# Fitting a minibinder to a GIY-YIG domain protein

The surface this binder covers mixes exposed aromatic rings and other oily side chains with polar and charged groups. It spans helices, loops and a stretch of strand on the target, a GIY-YIG domain-containing protein from Gammaproteobacteria.

Target sequence: MNKWTILGGSLHCPHIYIILSKDVIYIGETQKLPFSRWHSHIGKSGSFSKNLDKFLGGTSCYSYMKSLSFCSFPCANELKGIQSDYCGFRIPTQALEHKLHELMILEKPFGSDKKIISETTKTAPRHFYHWPEIDIIAKDLLASLKKELAL

Starting minibinder, 92 residues: SLEEVEKLIDEIIEKAEKGELKDPELEDLLERAKKAAKDLEEFAEKIIKKYGSEEDIEEFPEEVKEILDEAEQLLGKLSILIDMLEREKEQQ

Modelled complex:
Amino acid sequence: MNKWTILGGSLHCPHIYIILSKDVIYIGETQKLPFSRWHSHIGKSGSFSKNLDKFLGGTSCYSYMKSLSFCSFPCANELKGIQSDYCGFRIPTQALEHKLHELMILEKPFGSDKKIISETTKTAPRHFYHWPEIDIIAKDLLASLKKELAL
Amino acid sequence: SLEEVEKLIDEIIEKAEKGELKDPELEDLLERAKKAAKDLEEFAEKIIKKYGSEEDIEEFPEEVKEILDEAEQLLGKLSILIDMLEREKEQQ
């Protein structure tokens, strides 16, 4: 599983992206490259900076930025077998993001001290029926993340 | 250079902690952060092109992958700082 992509011109380059520290995890998805679109993903509504401010008690701390790590997973290859049933990668990527949130909440793979502050995709994609495949992909991705973070 | 980007990030943080995020300094820092983000993207593009393509990143030399990883971390931090600076500007 390729964990890194910095730049790509692919219109079919869906990513799961993660922003994390000792205290927080933010999980998102995008149909575009995370580097060229970090600002749009962290935008005003549901933005990382707003959710971080809320977690910190209503105080934004610029120095907290030094503790953050960023990673992304290009997931087109993993989703390739099911994307045609949904007219592209958007629905399968949302399903993968949802399953990752579910695994993080239920299994607490990084401990109970780390809070998920991302916008929840509490509503699973409607009429999605490839959950067994998504479950496998999500578990593999989570295992890869734990290995990258030396946990 | 990545070191220059790190220094800019440190400068923004230091001025924020001192309460010095007011015009015209705020506008200057915001424009410098946006330029640094664009320059960093272009830097990473040149490295990827030099060593292959995006699809080959996992096969790049380890030191090259470490440089790209550092670029990713800095660009992520810049993006968050740009969002914070833009919110600060709106309050003024």

The binder's helix 4 lies across target F35, W38, I42, M65 and F70, while its helix 1 meets target Y62, S63 and K66. Every structure and every effect on binding here comes from a computer prediction, with nothing measured in the lab. Each round makes several replacements in the running best, initially the starting design.

## Helix 4 and the patch around target F70

Round 1 tries D10F/G76Q/K77R. D10 in helix 1 forms a salt bridge with target K66. In helix 4, G76 grazes target W38 and F70, and K77 rests on target M65 and F70. The variant scores below the start and has no reliable pose. Phenylalanine cannot keep the salt bridge, which may contribute, though the larger helix 4 side chains could also be responsible.

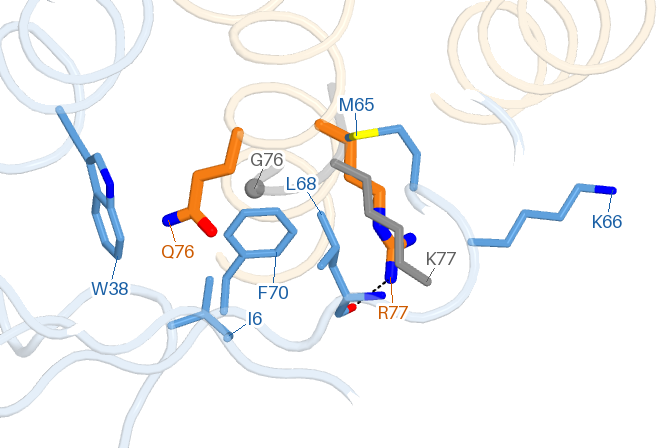
Binder K77R and G76Q near target W38, M65 and F70, with old side chains in gray, new ones in orange and target residues in blue. In every panel, a dashed line is a polar contact in that particular model; the discussion ignores those that don't recur across predictions.

Round 2 makes E41K/L68A/E72M. E41 in helix 2 touches target S36, while in helix 4, L68 brushes target I6 and E72 lies against target I6 and F35. Predicted affinity decreases sharply, and the binder's placement becomes uncertain. Trimming the leucine or shifting the charge might disturb this end of the interface.

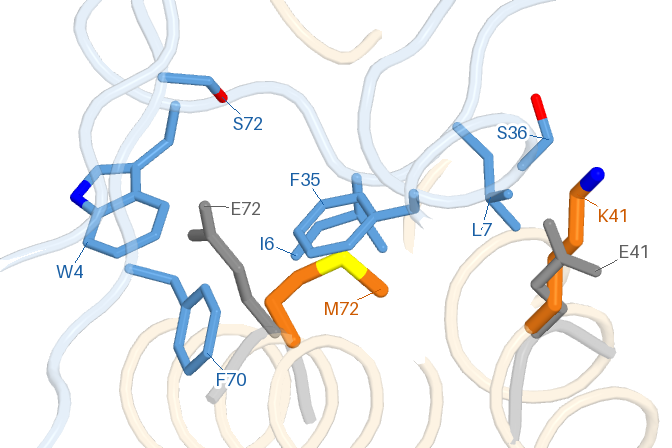
Binder E72M and E41K, laid onto the earlier pose, beside target I6, F35 and S36.

Round 3 brings I57K/K77A/E90I. Only K77 has steady partners, target M65 and F70; I57 in helix 3 and E90 in helix 4 have none. The predicted effect is strongly negative. No trustworthy pose emerges, but alanine lacks the long stem that lysine lays against the target, which is one possible cost.

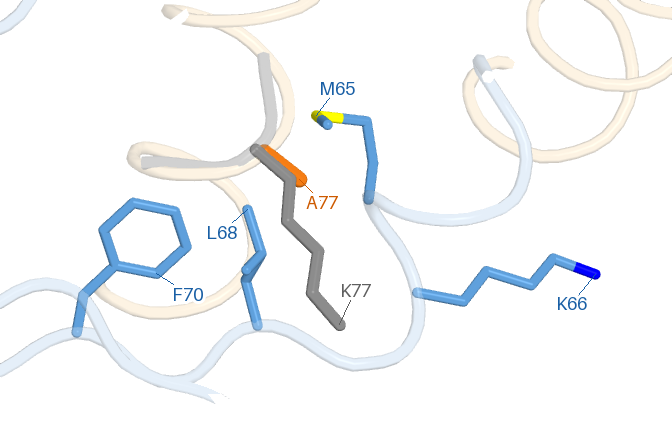
Binder K77A, overlaid on the earlier pose, with target M65, K66 and F70.

Round 4 tests E45D/E58S/K77S, changing the same lysine over target M65 and F70 along with glutamates in helices 2 and 3 that make no lasting contact. It underperforms in silico, with no dependable pose. Shortening K77 may again matter, although aspartate and serine also favor helices less than the residues they replace.

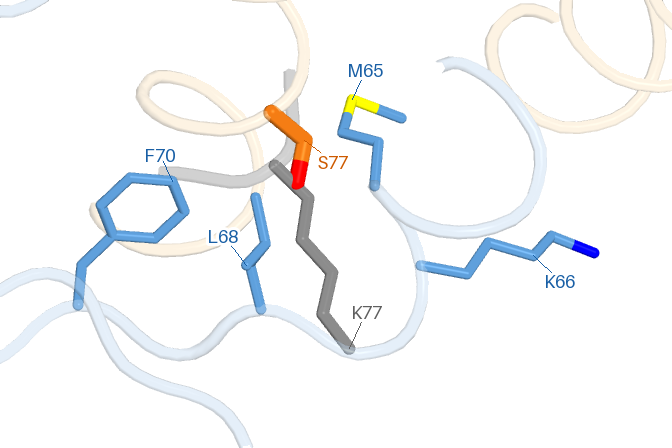
Binder K77S beside target M65, L68 and F70.

Round 5 combines E41R/I48K/I80E. In helix 2, E41 meets target S36 and I48 has no regular partner. I80 in helix 4 nestles among target I42, F48, M65 and F70. The variant scores far below the running best and cannot be placed with confidence. I80E is the natural suspect, since burying a charge among oily groups is costly, but it is not tested alone.

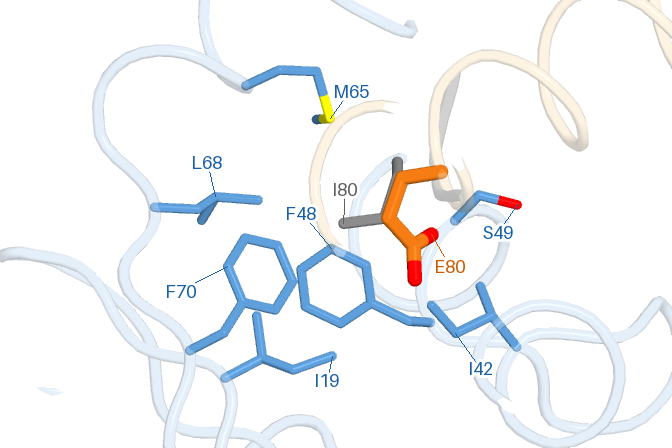
Binder I80E, laid onto the earlier pose, among target I42, F48, M65 and F70.

Round 6 introduces A44L/E45Q/E86D. Neither helix 2 residue holds a contact with the target, and E86 in helix 4 only skims target H39. Predicted affinity decreases steeply, leaving the pose unresolved. The contacts do not explain this result.

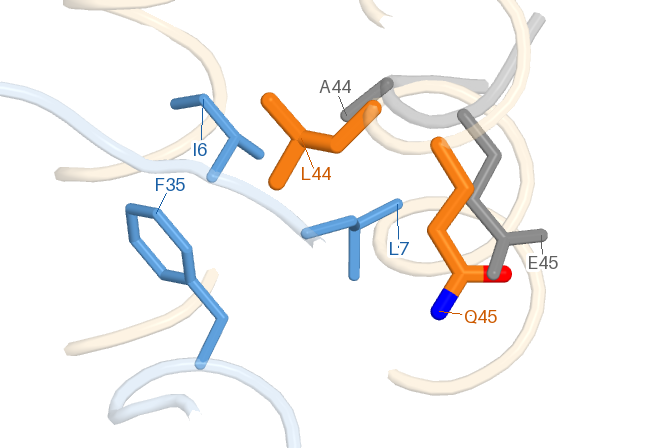
Binder A44L and E45Q, overlaid on the earlier pose, with target I6, L7 and F35.

Round 7 stays within helix 4 with E72Q/G76N/L81M. E72 lies on target I6 and F35, G76 scarcely reaches target W38 and F70, and L81 leans on target Y62 and M65. The variant outperforms the start in silico and becomes the running best, carrying all three replacements forward.

Q72 hydrogen-bonds to the backbone of target F35 and touches target F35 and W38. N76 fits against target W38, I42 and F70, and M81 stays on target M65. Helix 3 picks up contacts with target L11 and H12, while D10 loses its salt bridge and I13 leaves target Y62 and S63. Filling the space over the glycine and adding a backbone hydrogen bond plausibly help, though their shares cannot be separated.

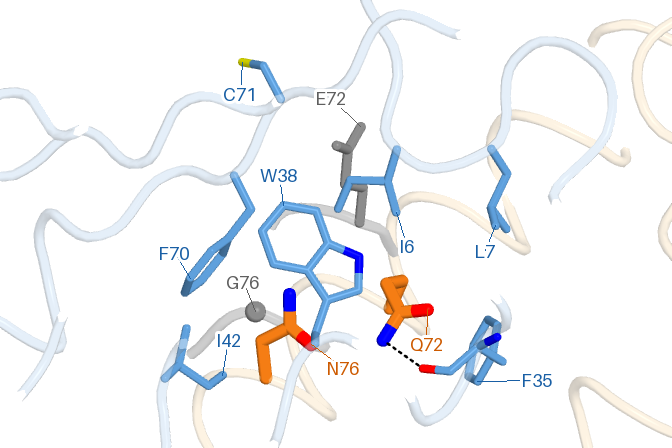
Binder E72Q and G76N against target F35, W38, I42 and F70.

## Helices 3 and 4, and the target loop around L11

Round 8 applies E55I/E62R/M81E. E55 in helix 3 touches target H12; in helix 4, E62 has no steady partner and M81 sits on target M65. The predicted effect is negative and large. With no reliable pose, one can only infer that a carboxylate is a poor neighbor for the target's methionine, or that the other charge changes interfere.

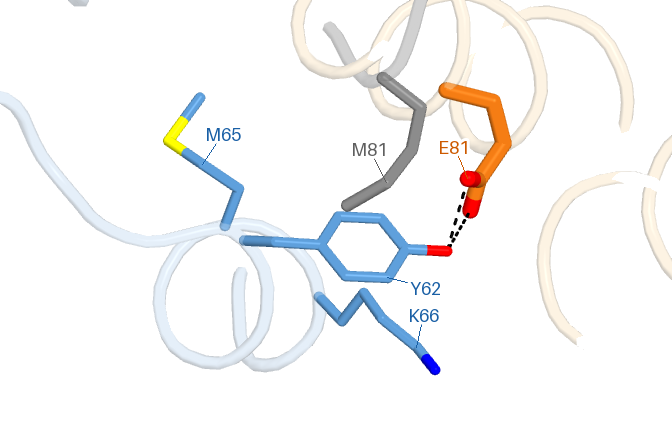
Binder M81E near target Y62, M65 and K66.

Round 9 tries E54F/L68F/M81E. E54 in helix 3 lies against target L11 and H12, hydrogen-bonding backbone to backbone with the leucine and also bonding to the histidine. Binder L68 grazes target F35, and M81 touches target M65. This variant scores far below the running best, its placement unclear. Sharing M81E with round 8 adds to the suspicion against that charge without proving it.

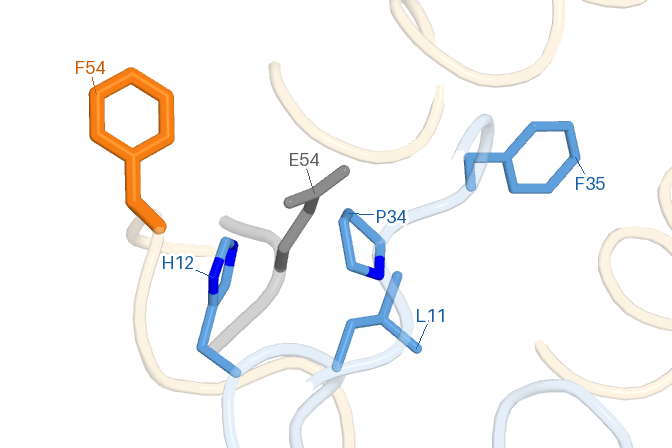
Binder E54F, laid onto the earlier pose, beside target L11, H12 and F35.

Round 10 makes Q73I/N76I/D83N along helix 4. Q73 and D83 hydrogen-bond to the backbone of target F70 and K44 respectively, and N76 sits against target W38, I42 and F70. The design underperforms by a wide margin in silico and yields no credible pose. Isoleucine's side chain cannot hydrogen-bond and its branched shape may fit poorly here, while D83N removes a charge near a target lysine.

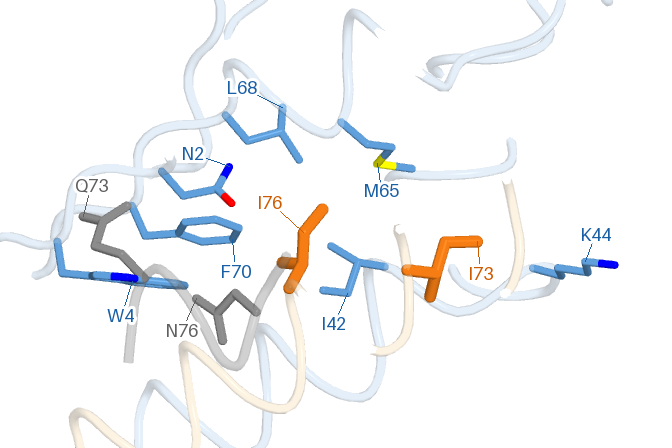
Binder N76I and Q73I with target I42, K44, M65 and F70.

Round 11 tests L21I/I57V/L85F. L21, in a binder loop, rests on target Y62, which L85 in helix 4 only brushes; I57 touches target L11. Predicted affinity is essentially unchanged, so the running best stays. I21 loses steady contact, but F85 settles on target Y62, E88 hydrogen-bonds to that tyrosine, and V57 reaches target L7 and L11. The gains and the loss may cancel.

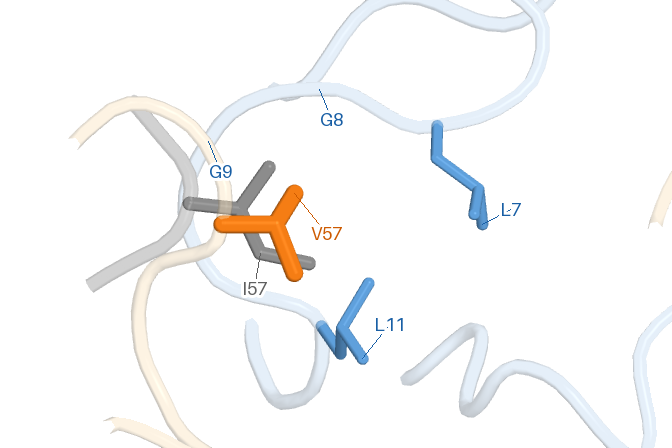
Binder I57V beside target L7, G8, G9 and L11.

Round 12 brings E54Y/I57S/S79L. E54 bonds to target L11 and H12, I57 touches target L11, and S79 in helix 4 hydrogen-bonds to target H39. The variant scores about level with the running best and is not kept.

Y54 has no steady contact and E55 leaves target H12, while S57 meets target L7 and L79 lies on target H39. Meanwhile D10 regains its salt bridge and I13 returns to target Y62 and S63. The hold on target H12 seems dispensable, at least when helix 1 engages more closely.

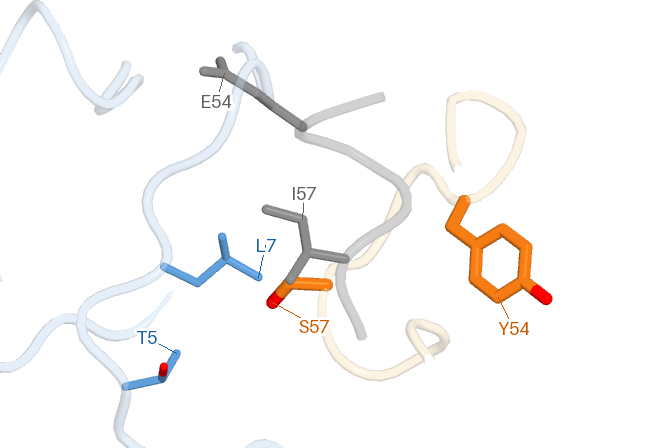
Binder E54Y and I57S near target T5 and L7, with the old binder laid onto the new pose.

## Around the rings of target F35 and Y62

Round 13 combines E55I/Q72E/L75P. E55 touches target H12, and both helix 4 residues lie on target F35, with Q72 also bonding to its backbone. Predicted affinity decreases greatly, and no pose is dependable. Proline probably disrupts the main contact helix, and charged glutamate cannot donate a hydrogen bond as glutamine does, although the starting design accommodates E72.

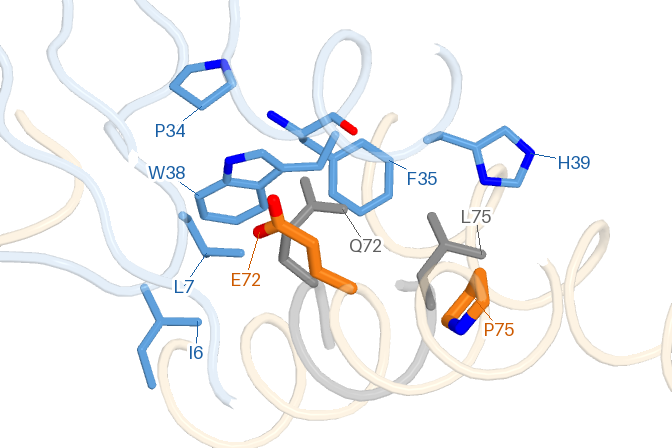
Binder Q72E and L75P by target F35, W38 and H39.

Round 14 introduces I12K/L21K/L85F around target Y62, which I12 in helix 1 and L21 both press against and L85 lightly touches. The predicted effect is strongly negative, with the binder's position uncertain. Since L85F is tolerated in round 11, the lysines are the likelier cause, putting charges where oily side chains had covered the ring.

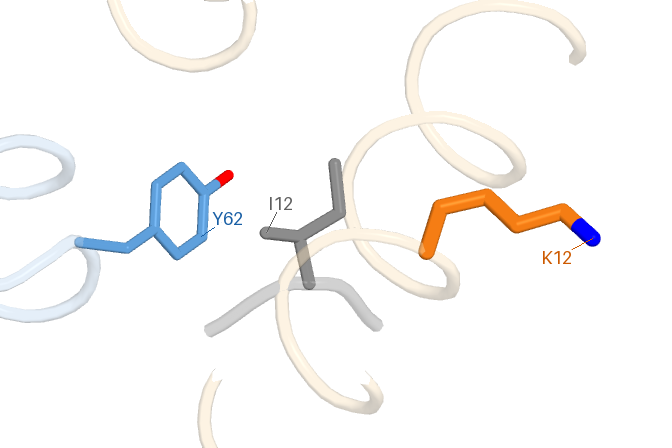
Binder I12K next to target Y62.

Round 15 applies E54F/K77L/E88D. E54 holds target L11 and H12. In helix 4, K77 now only skims target M65, K66, L68 and F70, and E88 grazes target Y62. The predicted effect is neutral, and the running best stands.

F54 lies on target L11 and F35, L77 meets target F70, and D88 hydrogen-bonds to target Y62. Helix 1 recovers the same contacts as in round 12, while E55 and I57 let go of target H12 and L11. Lysine therefore appears optional at position 77 in this background, and E54F alone is unlikely to explain round 9.

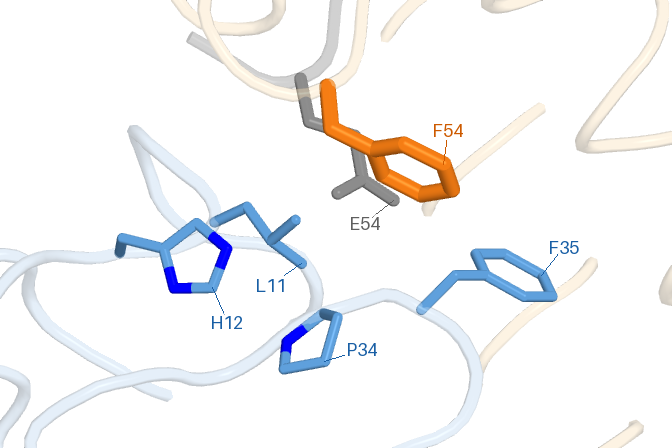
Binder E54F with target L11, H12, P34 and F35.

Round 16 tries I13V/E45L/S79Q. I13 in helix 1 rests on target M65 and K66, E45 in helix 2 has no regular partner, and S79 hydrogen-bonds to target H39. Predicted affinity increases greatly, and the variant becomes the running best.

V13 fits against target Y62, S63 and K66, Q79 lies along target H39, and L45 still has no steady contact. The binder also closes around target K66: I9 touches it, D10 restores the salt bridge, and K77 hydrogen-bonds to its backbone. The smaller valine may let helix 1 seat better, and glutamine favors a helix more than serine does, but no single replacement can take the credit.

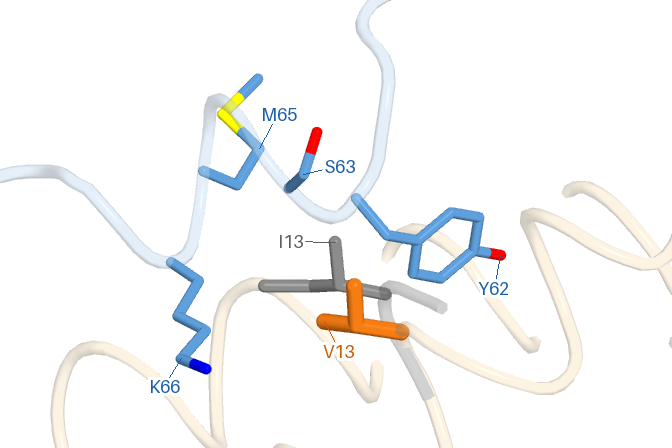
Binder I13V against target Y62, S63, M65 and K66.

## The interface as a whole

The best design overall comes from round 16 and carries I13V/E45L/E72Q/G76N/S79Q/L81M. It scores far above the start, with a confidently predicted interface.

Final sequence: SLEEVEKLIDEIVEKAEKGELKDPELEDLLERAKKAAKDLEEFALKIIKKYGSEEDIEEFPEEVKEILDEAQQLLNKLQIMIDMLEREKEQQ

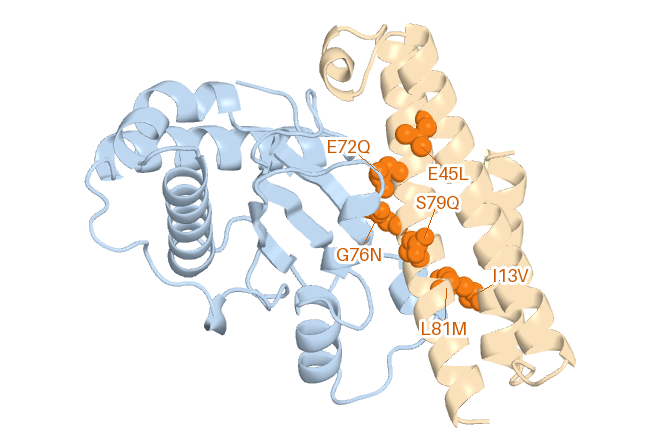
The whole final complex, with the target in pale blue, the binder in pale orange and side chains that differ from the start as orange spheres.

The predictions favor a helix 4 that pairs oily contacts with well-placed polar groups. Hydrophobic L75 covers target F35, I80 sits among target I42, M65 and F70, and M81, M84 and L85 gather at target Y62. Neutral amides at binder positions 72, 76 and 79 suit the stretch around target F35, W38 and H39, while D83 bonds to the backbone of target K44.

They also favor nonpolar side chains at binder positions 12, 13, 16 and 21 around target Y62, and an acid at position 10 facing target K66. Positions 54 and 57 in helix 3 look more forgiving. Because replacements always come in groups, the warnings remain inferences: avoid charges at binder positions 12, 21, 80 and 81, proline within helix 4, and exchanging the amides at 73 and 76 for branched oily side chains.